The target was an RrF2 family transcriptional regulator from Fusobacterium.

Target sequence: MKVTKETYYAIKMLKYLSKAGNEKVVPAREISNNEIPFIFALRILSKLVDKGLLESFRGTKGGFRLKKDEISYYEIIKVIQPDFNTLKYMKNIKKNDELILEFKNIRNEIDESLKKMKITKINSSI

Starting minibinder: MLQEEKQRLIDEYAAVERRRGRMDKSTRVFIRYLRPYPFTEKDLRQLRERIRRLESGERDPFDEEI

The predicted pose of the binder on its target:
């Protein structure tokens, strides 16, 4: 189990958007905040749009906005790093191997914890 | 000019992803957002490098562990 730079920045950018205020469209350059190359930031944001976590708005005055009021870390990771919790073990091990089942249970507990960790849209108004 | 080079690079990027069988919806959204967006010289260099890595099969630095 490992966290990629893409996953790390996806979560970070979504947290930034969650604090921007209700219904605010935020330009990609502001979201990237000079922390990552703009092209990589835009690629990540585009994946999040495709998977229904963000809306995009076209043009040079456009940007991105959260599409959901609540997004779990699990949802983000499944979009960006779908192999995040893939167990690597020998292919010739039986499906019902008792030790492998124990590790699968630990993996499932991690997944449930990630489902409880949520980014929530801030409902701010003037 | 920066704008002409941008459009040429985006077209090249799209062609590369199409040849790789990777022109999925996410990639189409990405390209649609790129085309009207004003690029700096740094952005052009980033897109050129992305194209080069895709063609050579080199690892994307953002797939690395934190």
């Amino acid at each position: 189990m490992k966290v990629t730079k893409e996953t790390y920045y996806a979560i970070k950018m979504l947290k930034y958007l969650s604090k921007a205020g209700n219904e605010k469209v935020v330009p990609a350059r502001e979201i990237s905040n000079n922390e990552i190359p703009f092209i990589f930031a835009l690629r990540i944001l585009s994946k999040l749009v495709d998977k229904g976590l963000l809306e995009s708005f076209r043009g040079t005055k456009g940007g991105f906005r959260l599409k959901k009021d609540e997004i779990s870390y699990y949802e983000i990771i499944k979009v960006i790093q779908p192999d995040f919790n893939t167990l690597k073990y020998m292919k010739n091990i039986k499906k019902n191997d008792e030790l492998i089942l124990e590790f699968k249970n630990i993996r499932n507990e991690i997944d449930e914890s990630l489902k409880k960790m949520k980014i929530t849209k801030i409902n701010s108004s003037i | 000019m920066l704008q002409e080079e941008k459009q040429r690079l985006i077209d090249e990027y799209a062609a590369v992803e199409r040849r790789r069988g990777r022109m999925d919806k996410s990639t189409r959204v990405f390209i649609r957002y790129l085309r009207p967006y004003p690029f700096t010289e740094k952005d052009l260099r980033q897109l050129r490098e992305r194209i080069r890595r895709l063609e050579s099969g080199e690892r994307d630095p953002f797939d690395e562990e934190i």

All structures and binding effects here are model predictions, and experiments might show otherwise.

## Design 1: Phe62Asp

Binder loop residue Phe62 lay against target Lys5, Tyr9, Ile36, Pro37 and Phe40, with a backbone hydrogen bond to Glu6. Phe62Asp was expected to raise affinity for the target, and it became the incumbent.

The aspartate gave up those interactions and formed a salt bridge with target Lys47, although it sat against the like-charged Glu6. Binder Ser26 and Thr27 gained hydrogen bonds to target Arg43, so the benefit may have come partly from a resettling of helix 2.

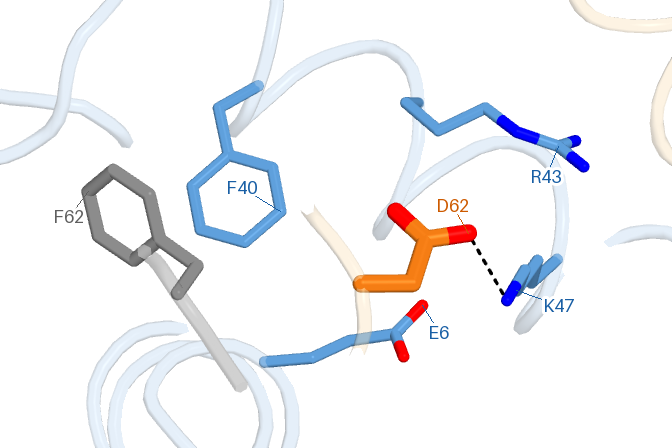
Phe62Asp near target Glu6, Phe40, Arg43 and Lys47, with the old binder laid onto the new pose (old side chain gray, new one orange, target residues blue). These views use one predicted model apiece and draw its polar contacts as dashes; the discussion ignores those that don't recur across predictions.

## Design 2: Phe30Pro

Phe30, in binder helix 2, rested on target Leu42 and Arg43. The thing to know about Phe30Pro is that it weakened the predicted interaction, and it was dropped.

Proline touched only target Ser46. Losing the broad aromatic face probably mattered, and proline also lacks the amide hydrogen that a regular helix needs.

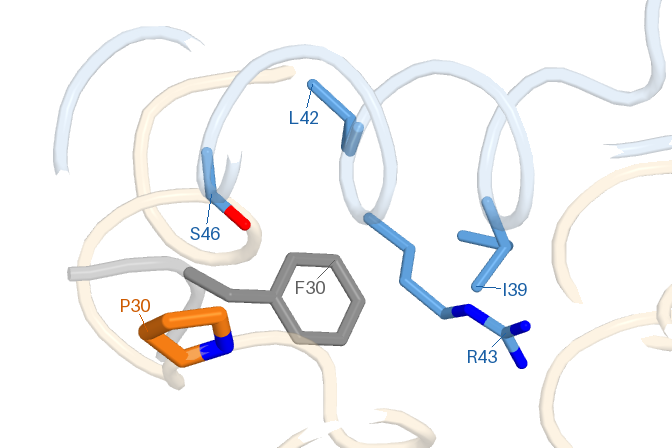
Phe30Pro with target Ile39, Leu42, Arg43 and Ser46.

## Design 3: Val29Ala + Phe30Ile

In binder helix 2, Val29 touched target Ser46, while Phe30 covered Leu42 and Arg43. Against the incumbent, Val29Ala + Phe30Ile was computed to be far worse and was discarded.

The binder could not be placed reliably, so no new contacts could be read. Shrinking adjacent side chains may have removed too much nonpolar surface, but their separate effects were unknown.

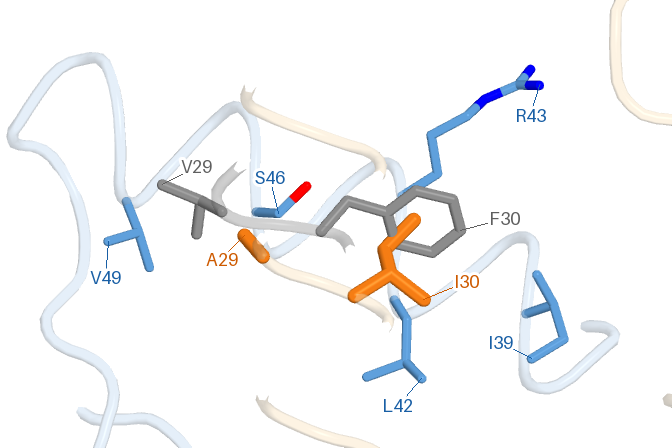
Val29Ala + Phe30Ile with target Ile39, Leu42, Arg43, Ser46 and Val49.

## Design 4: Glu65Asn

Glu65, in the binder's tail, lay against target Lys2 and formed a salt bridge with it. Predicted affinity after Glu65Asn stood about level with that of the incumbent, which was retained.

Asparagine still touched Lys2 but lost the charge pairing. That salt bridge apparently contributed little, as is common near flexible chain ends.

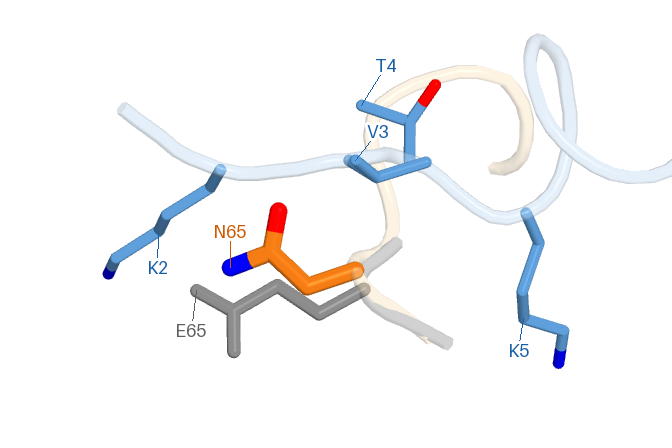
Glu65Asn with target Lys2, Val3, Thr4 and Lys5.

## Design 5: Lys25Arg + Phe30Leu

Lys25 of binder helix 2 leaned on target Asp50, and Phe30 on Leu42 and Arg43. Lys25Arg + Phe30Leu was expected to lower affinity and was not kept.

Arg25 added a salt bridge to Asp50. Leu30 kept the phenylalanine's partners and made a backbone hydrogen bond to target Ser46, but binder Leu34 left target Leu42 and binder Pro38 lost its bond to target Arg29. Leucine may have been a poor replacement for a flat ring, though neither substitution was tested alone.

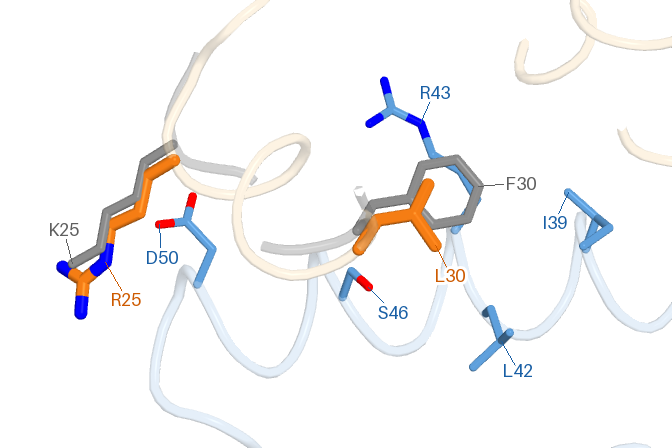
Lys25Arg + Phe30Leu with target Ile39, Leu42, Arg43, Ser46 and Asp50.

## Design 6: Tyr37Gln + Pro38Lys

In the loop after binder helix 2, Tyr37 contacted target Arg29 and Phe38, and the backbone of Pro38 hydrogen-bonded to Arg29. Together, Tyr37Gln + Pro38Lys strengthened the modelled interaction, and both were carried forward.

Gln37 lay against target Phe38 and Leu42, while Lys38 preserved the backbone bond. Binder Tyr33 shifted from target Leu42 to Ser46, and binder Leu34 also left Leu42. A more flexible loop may have let the helix seat better, but neither substitution could be credited individually.

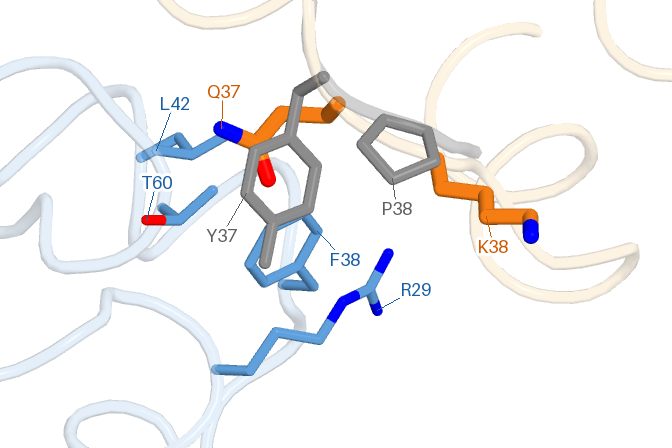
Tyr37Gln + Pro38Lys with target Arg29, Phe38, Leu42 and Thr60.

## Design 7: Phe30Thr

Binder Phe30 now spanned target Ile39, Leu42 and Arg43. Compared with the incumbent, Phe30Thr was predicted to bind far worse and was rejected.

No dependable pose emerged. Threonine is small, polar and a weak helix former, and it probably could not cover this largely nonpolar patch.

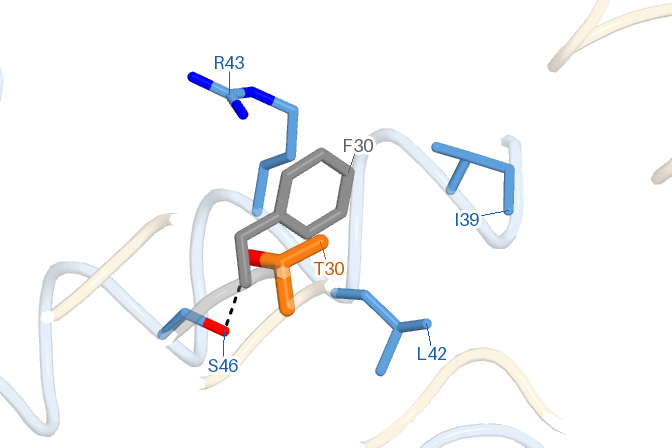
Phe30Thr with target Ile39, Leu42, Arg43 and Ser46.

## Design 8: Gln46Val

Gln46, in binder helix 3, touched target Pro37 and Ile39 and hydrogen-bonded to the backbone of Phe38 and Ile39. Predicted affinity after Gln46Val fell below that of the incumbent, so glutamine stayed.

Valine retained only the Ile39 contact. Binder Tyr33 and Leu34 returned to target Leu42, but this apparently did not compensate for losing an amide that could satisfy exposed backbone groups at the start of a target helix.

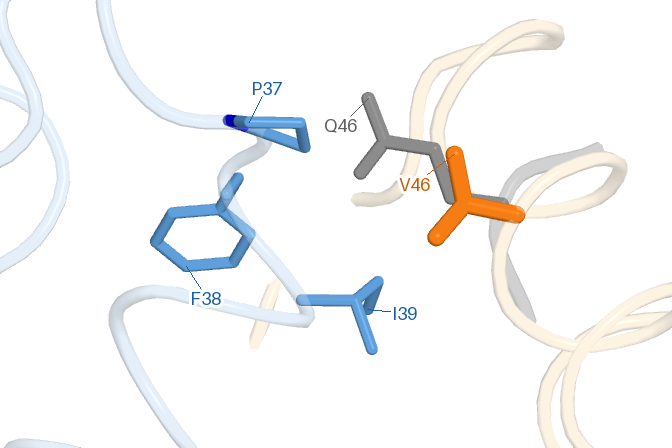
Gln46Val with target Pro37, Phe38 and Ile39.

## Design 9: Asp63Glu

Asp63, in the binder's tail, only grazed target Lys2 and Thr4. Asp63Glu was expected to leave affinity essentially intact, and the incumbent was unchanged.

Glutamate merely brushed Thr4, while binder Ser26 gained a backbone hydrogen bond to target Ser46. Lengthening a side chain so loosely engaged probably offered little.

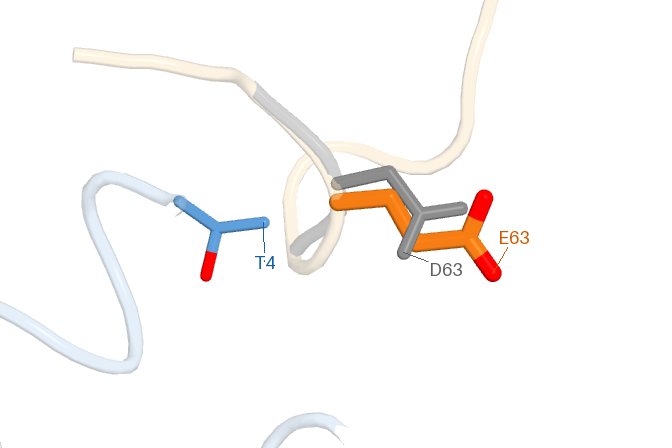
Asp63Glu with target Thr4.

## Design 10: Ser26Ile + Phe30His

In binder helix 2, Ser26 hydrogen-bonded to target Arg43 and touched Asp50, while Phe30 covered Ile39, Leu42 and Arg43. Ser26Ile + Phe30His left the predicted interaction much as it was and was not adopted.

Ile26 lay on target Lys47 and Asp50, with a backbone hydrogen bond to Ser46. His30 stayed on Leu42 and Arg43 and bonded to the Ile39 backbone. Histidine's flat ring may have stood in for phenylalanine, although a gain from one substitution could have masked a loss from the other.

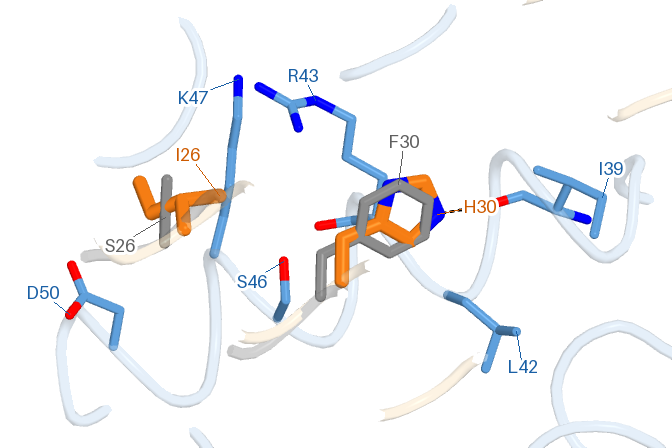
Ser26Ile + Phe30His with target Ile39, Leu42, Arg43, Ser46, Lys47 and Asp50.

## Design 11: Val29Met

Val29 of binder helix 2 touched target Ser46. Measured against the incumbent's prediction, Val29Met was expected to bind better, and it took over as the incumbent.

Methionine reached farther along the target helix to Val49 and Asp50, and the backbone of binder Ser26 bonded to target Ser46. The long, flexible side chain probably covered surface beyond valine's reach, and methionine also suits a helix better.

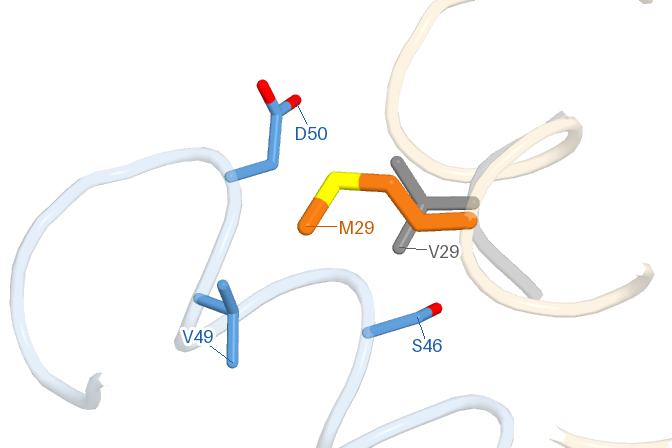
Val29Met with target Ser46, Val49 and Asp50.

## Design 12: Asp63Glu

In the updated incumbent, binder Asp63 sat near the like-charged target Glu6. Computed affinity after Asp63Glu stood about level with the incumbent's, and aspartate was retained.

Glutamate no longer crowded Glu6 and made only glancing contact with target Thr4. Any repulsion relieved was presumably minor.

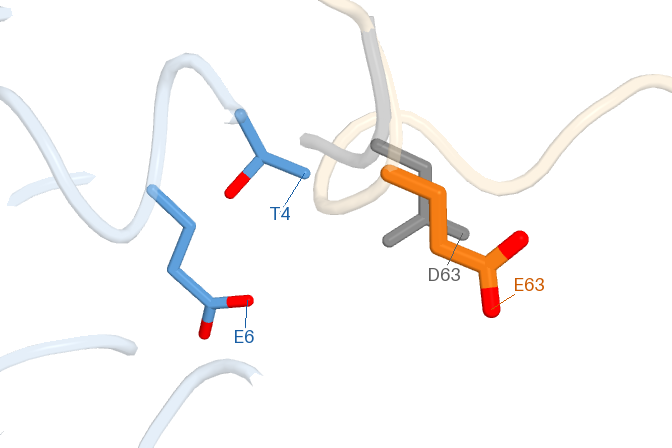
Asp63Glu with target Thr4 and Glu6.

## Design 13: Lys25Arg + Phe30Thr

Binder Lys25 by now had a salt bridge with target Asp50, and binder Phe30 still rested on Ile39, Leu42 and Arg43. Lys25Arg + Phe30Thr was expected to lower affinity sharply and was discarded.

Arg25 reproduced the salt bridge. Thr30 touched Leu42 and Arg43 and hydrogen-bonded to target Ser46, but lost Ile39. Binder Tyr13 and Glu17 engaged target Arg43, while binder Arg22 came unfavorably close to it. Given design 7, the missing ring was the likelier cause.

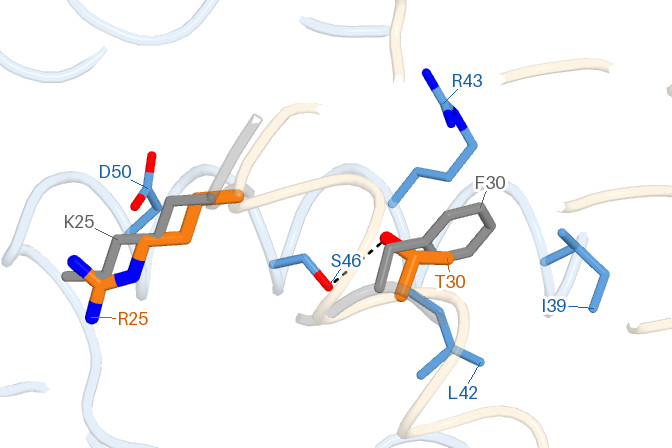
Lys25Arg + Phe30Thr with target Ile39, Leu42, Arg43, Ser46 and Asp50.

## Design 14: Tyr33Leu + Arg50Leu

Tyr33 of binder helix 2 contacted target Ser46, Ser56 and Phe64 and hydrogen-bonded to Ser56. Arg50 of binder helix 3 lay against the like-charged target Arg43. Tyr33Leu + Arg50Leu weakened the modelled interaction and was set aside.

Leu33 kept Ser46 and Phe64 but lost Ser56, while Leu50 touched Arg43 without the repulsion. Binder Met29 slipped from target Asp50 toward Ser46. Losing tyrosine's reach and hydroxyl may have outweighed any electrostatic relief, though the pair was never separated.

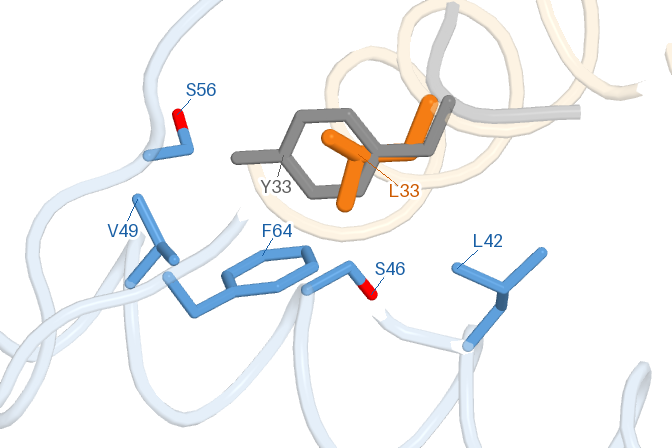
Tyr33Leu with target Leu42, Ser46, Val49, Ser56 and Phe64.

## Design 15: Phe30Thr

Binder Phe30 covered target Ile39, Leu42 and Arg43, now with binder Met29 beside it. Relative to this incumbent, Phe30Thr was predicted to be far worse and was dropped.

As in design 13, threonine bonded to target Ser46 and lost Ile39. Binder Ser26 left target Asp50, and binder Gln37 left target Phe38. Threonine alone was enough for a large predicted loss, suggesting that new polar bonds could not replace the ring's packing.

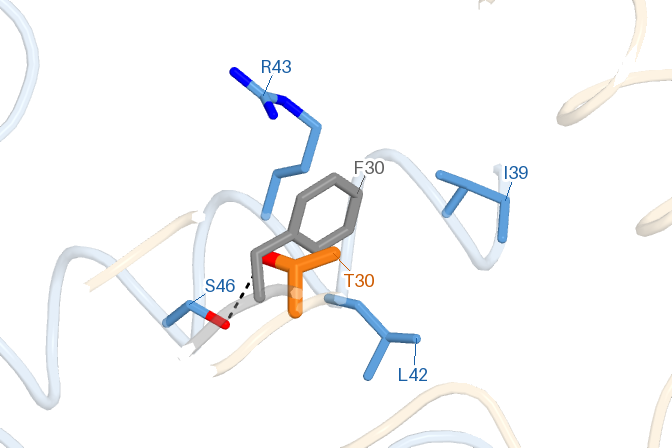
Phe30Thr with target Ile39, Leu42, Arg43 and Ser46.

## Design 16: Phe30Thr + Ile66Leu

Binder Phe30 lay on target Ile39, Leu42 and Arg43. The binder's terminal Ile66 touched target Val3 and Tyr8, with a backbone hydrogen bond to Val3. Predicted affinity after Phe30Thr + Ile66Leu stood far below that of the incumbent, and neither substitution was kept.

Leu66 preserved the isoleucine's contacts and added target Lys5, while Thr30 behaved as in design 15. The conservative tail change offered no evident rescue, and threonine probably explained the loss.

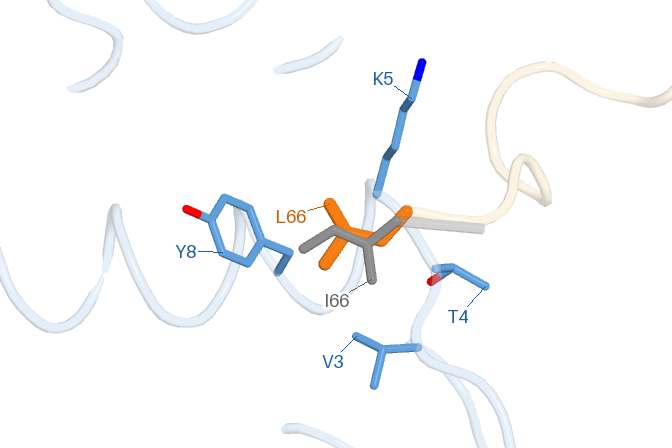
Ile66Leu with target Val3, Thr4, Lys5 and Tyr8.

## What the predictions favored

Design 11 was the best overall, carrying Val29Met + Tyr37Gln + Pro38Lys + Phe62Asp. It was predicted to bind far better than the starting design, with a confidently modelled interface.

Final sequence: MLQEEKQRLIDEYAAVERRRGRMDKSTRMFIRYLRPQKFTEKDLRQLRERIRRLESGERDPDDEEI

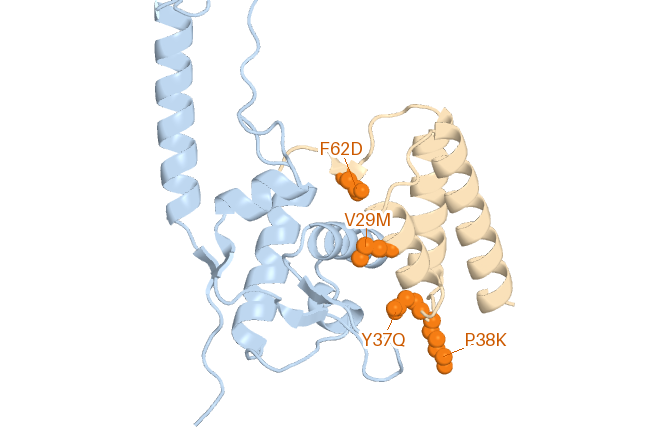
The final complex, with the target pale blue, the binder pale orange and side chains that differ from the start as orange spheres.

The predictions favored binder helix 2 lying along the target helix from Ile39 to Asp50. Binder position 30 preferred an aromatic ring over target Ile39, Leu42 and Arg43, with histidine tolerated alongside Ser26Ile. Every design placing proline, isoleucine, leucine or threonine there lost predicted affinity. Binder position 29 favored a long nonpolar side chain reaching target Val49, and position 46 an amide able to bond to the backbone of target Phe38 and Ile39. Less certainly, binder position 33 favored tyrosine reaching target Ser56.

In the binder's loops, the predictions favored Gln37 with Lys38, and aspartate over phenylalanine at position 62, although its salt bridge to target Lys47 was absent from the final model. Binder Glu64 and Ile66 held the target's amino terminus through backbone hydrogen bonds, while positions 63 and 65 tolerated the similar polar residues tried. The main changes to avoid, on these predictions, were trading the ring at binder position 30 for a small side chain and making position 46 nonpolar.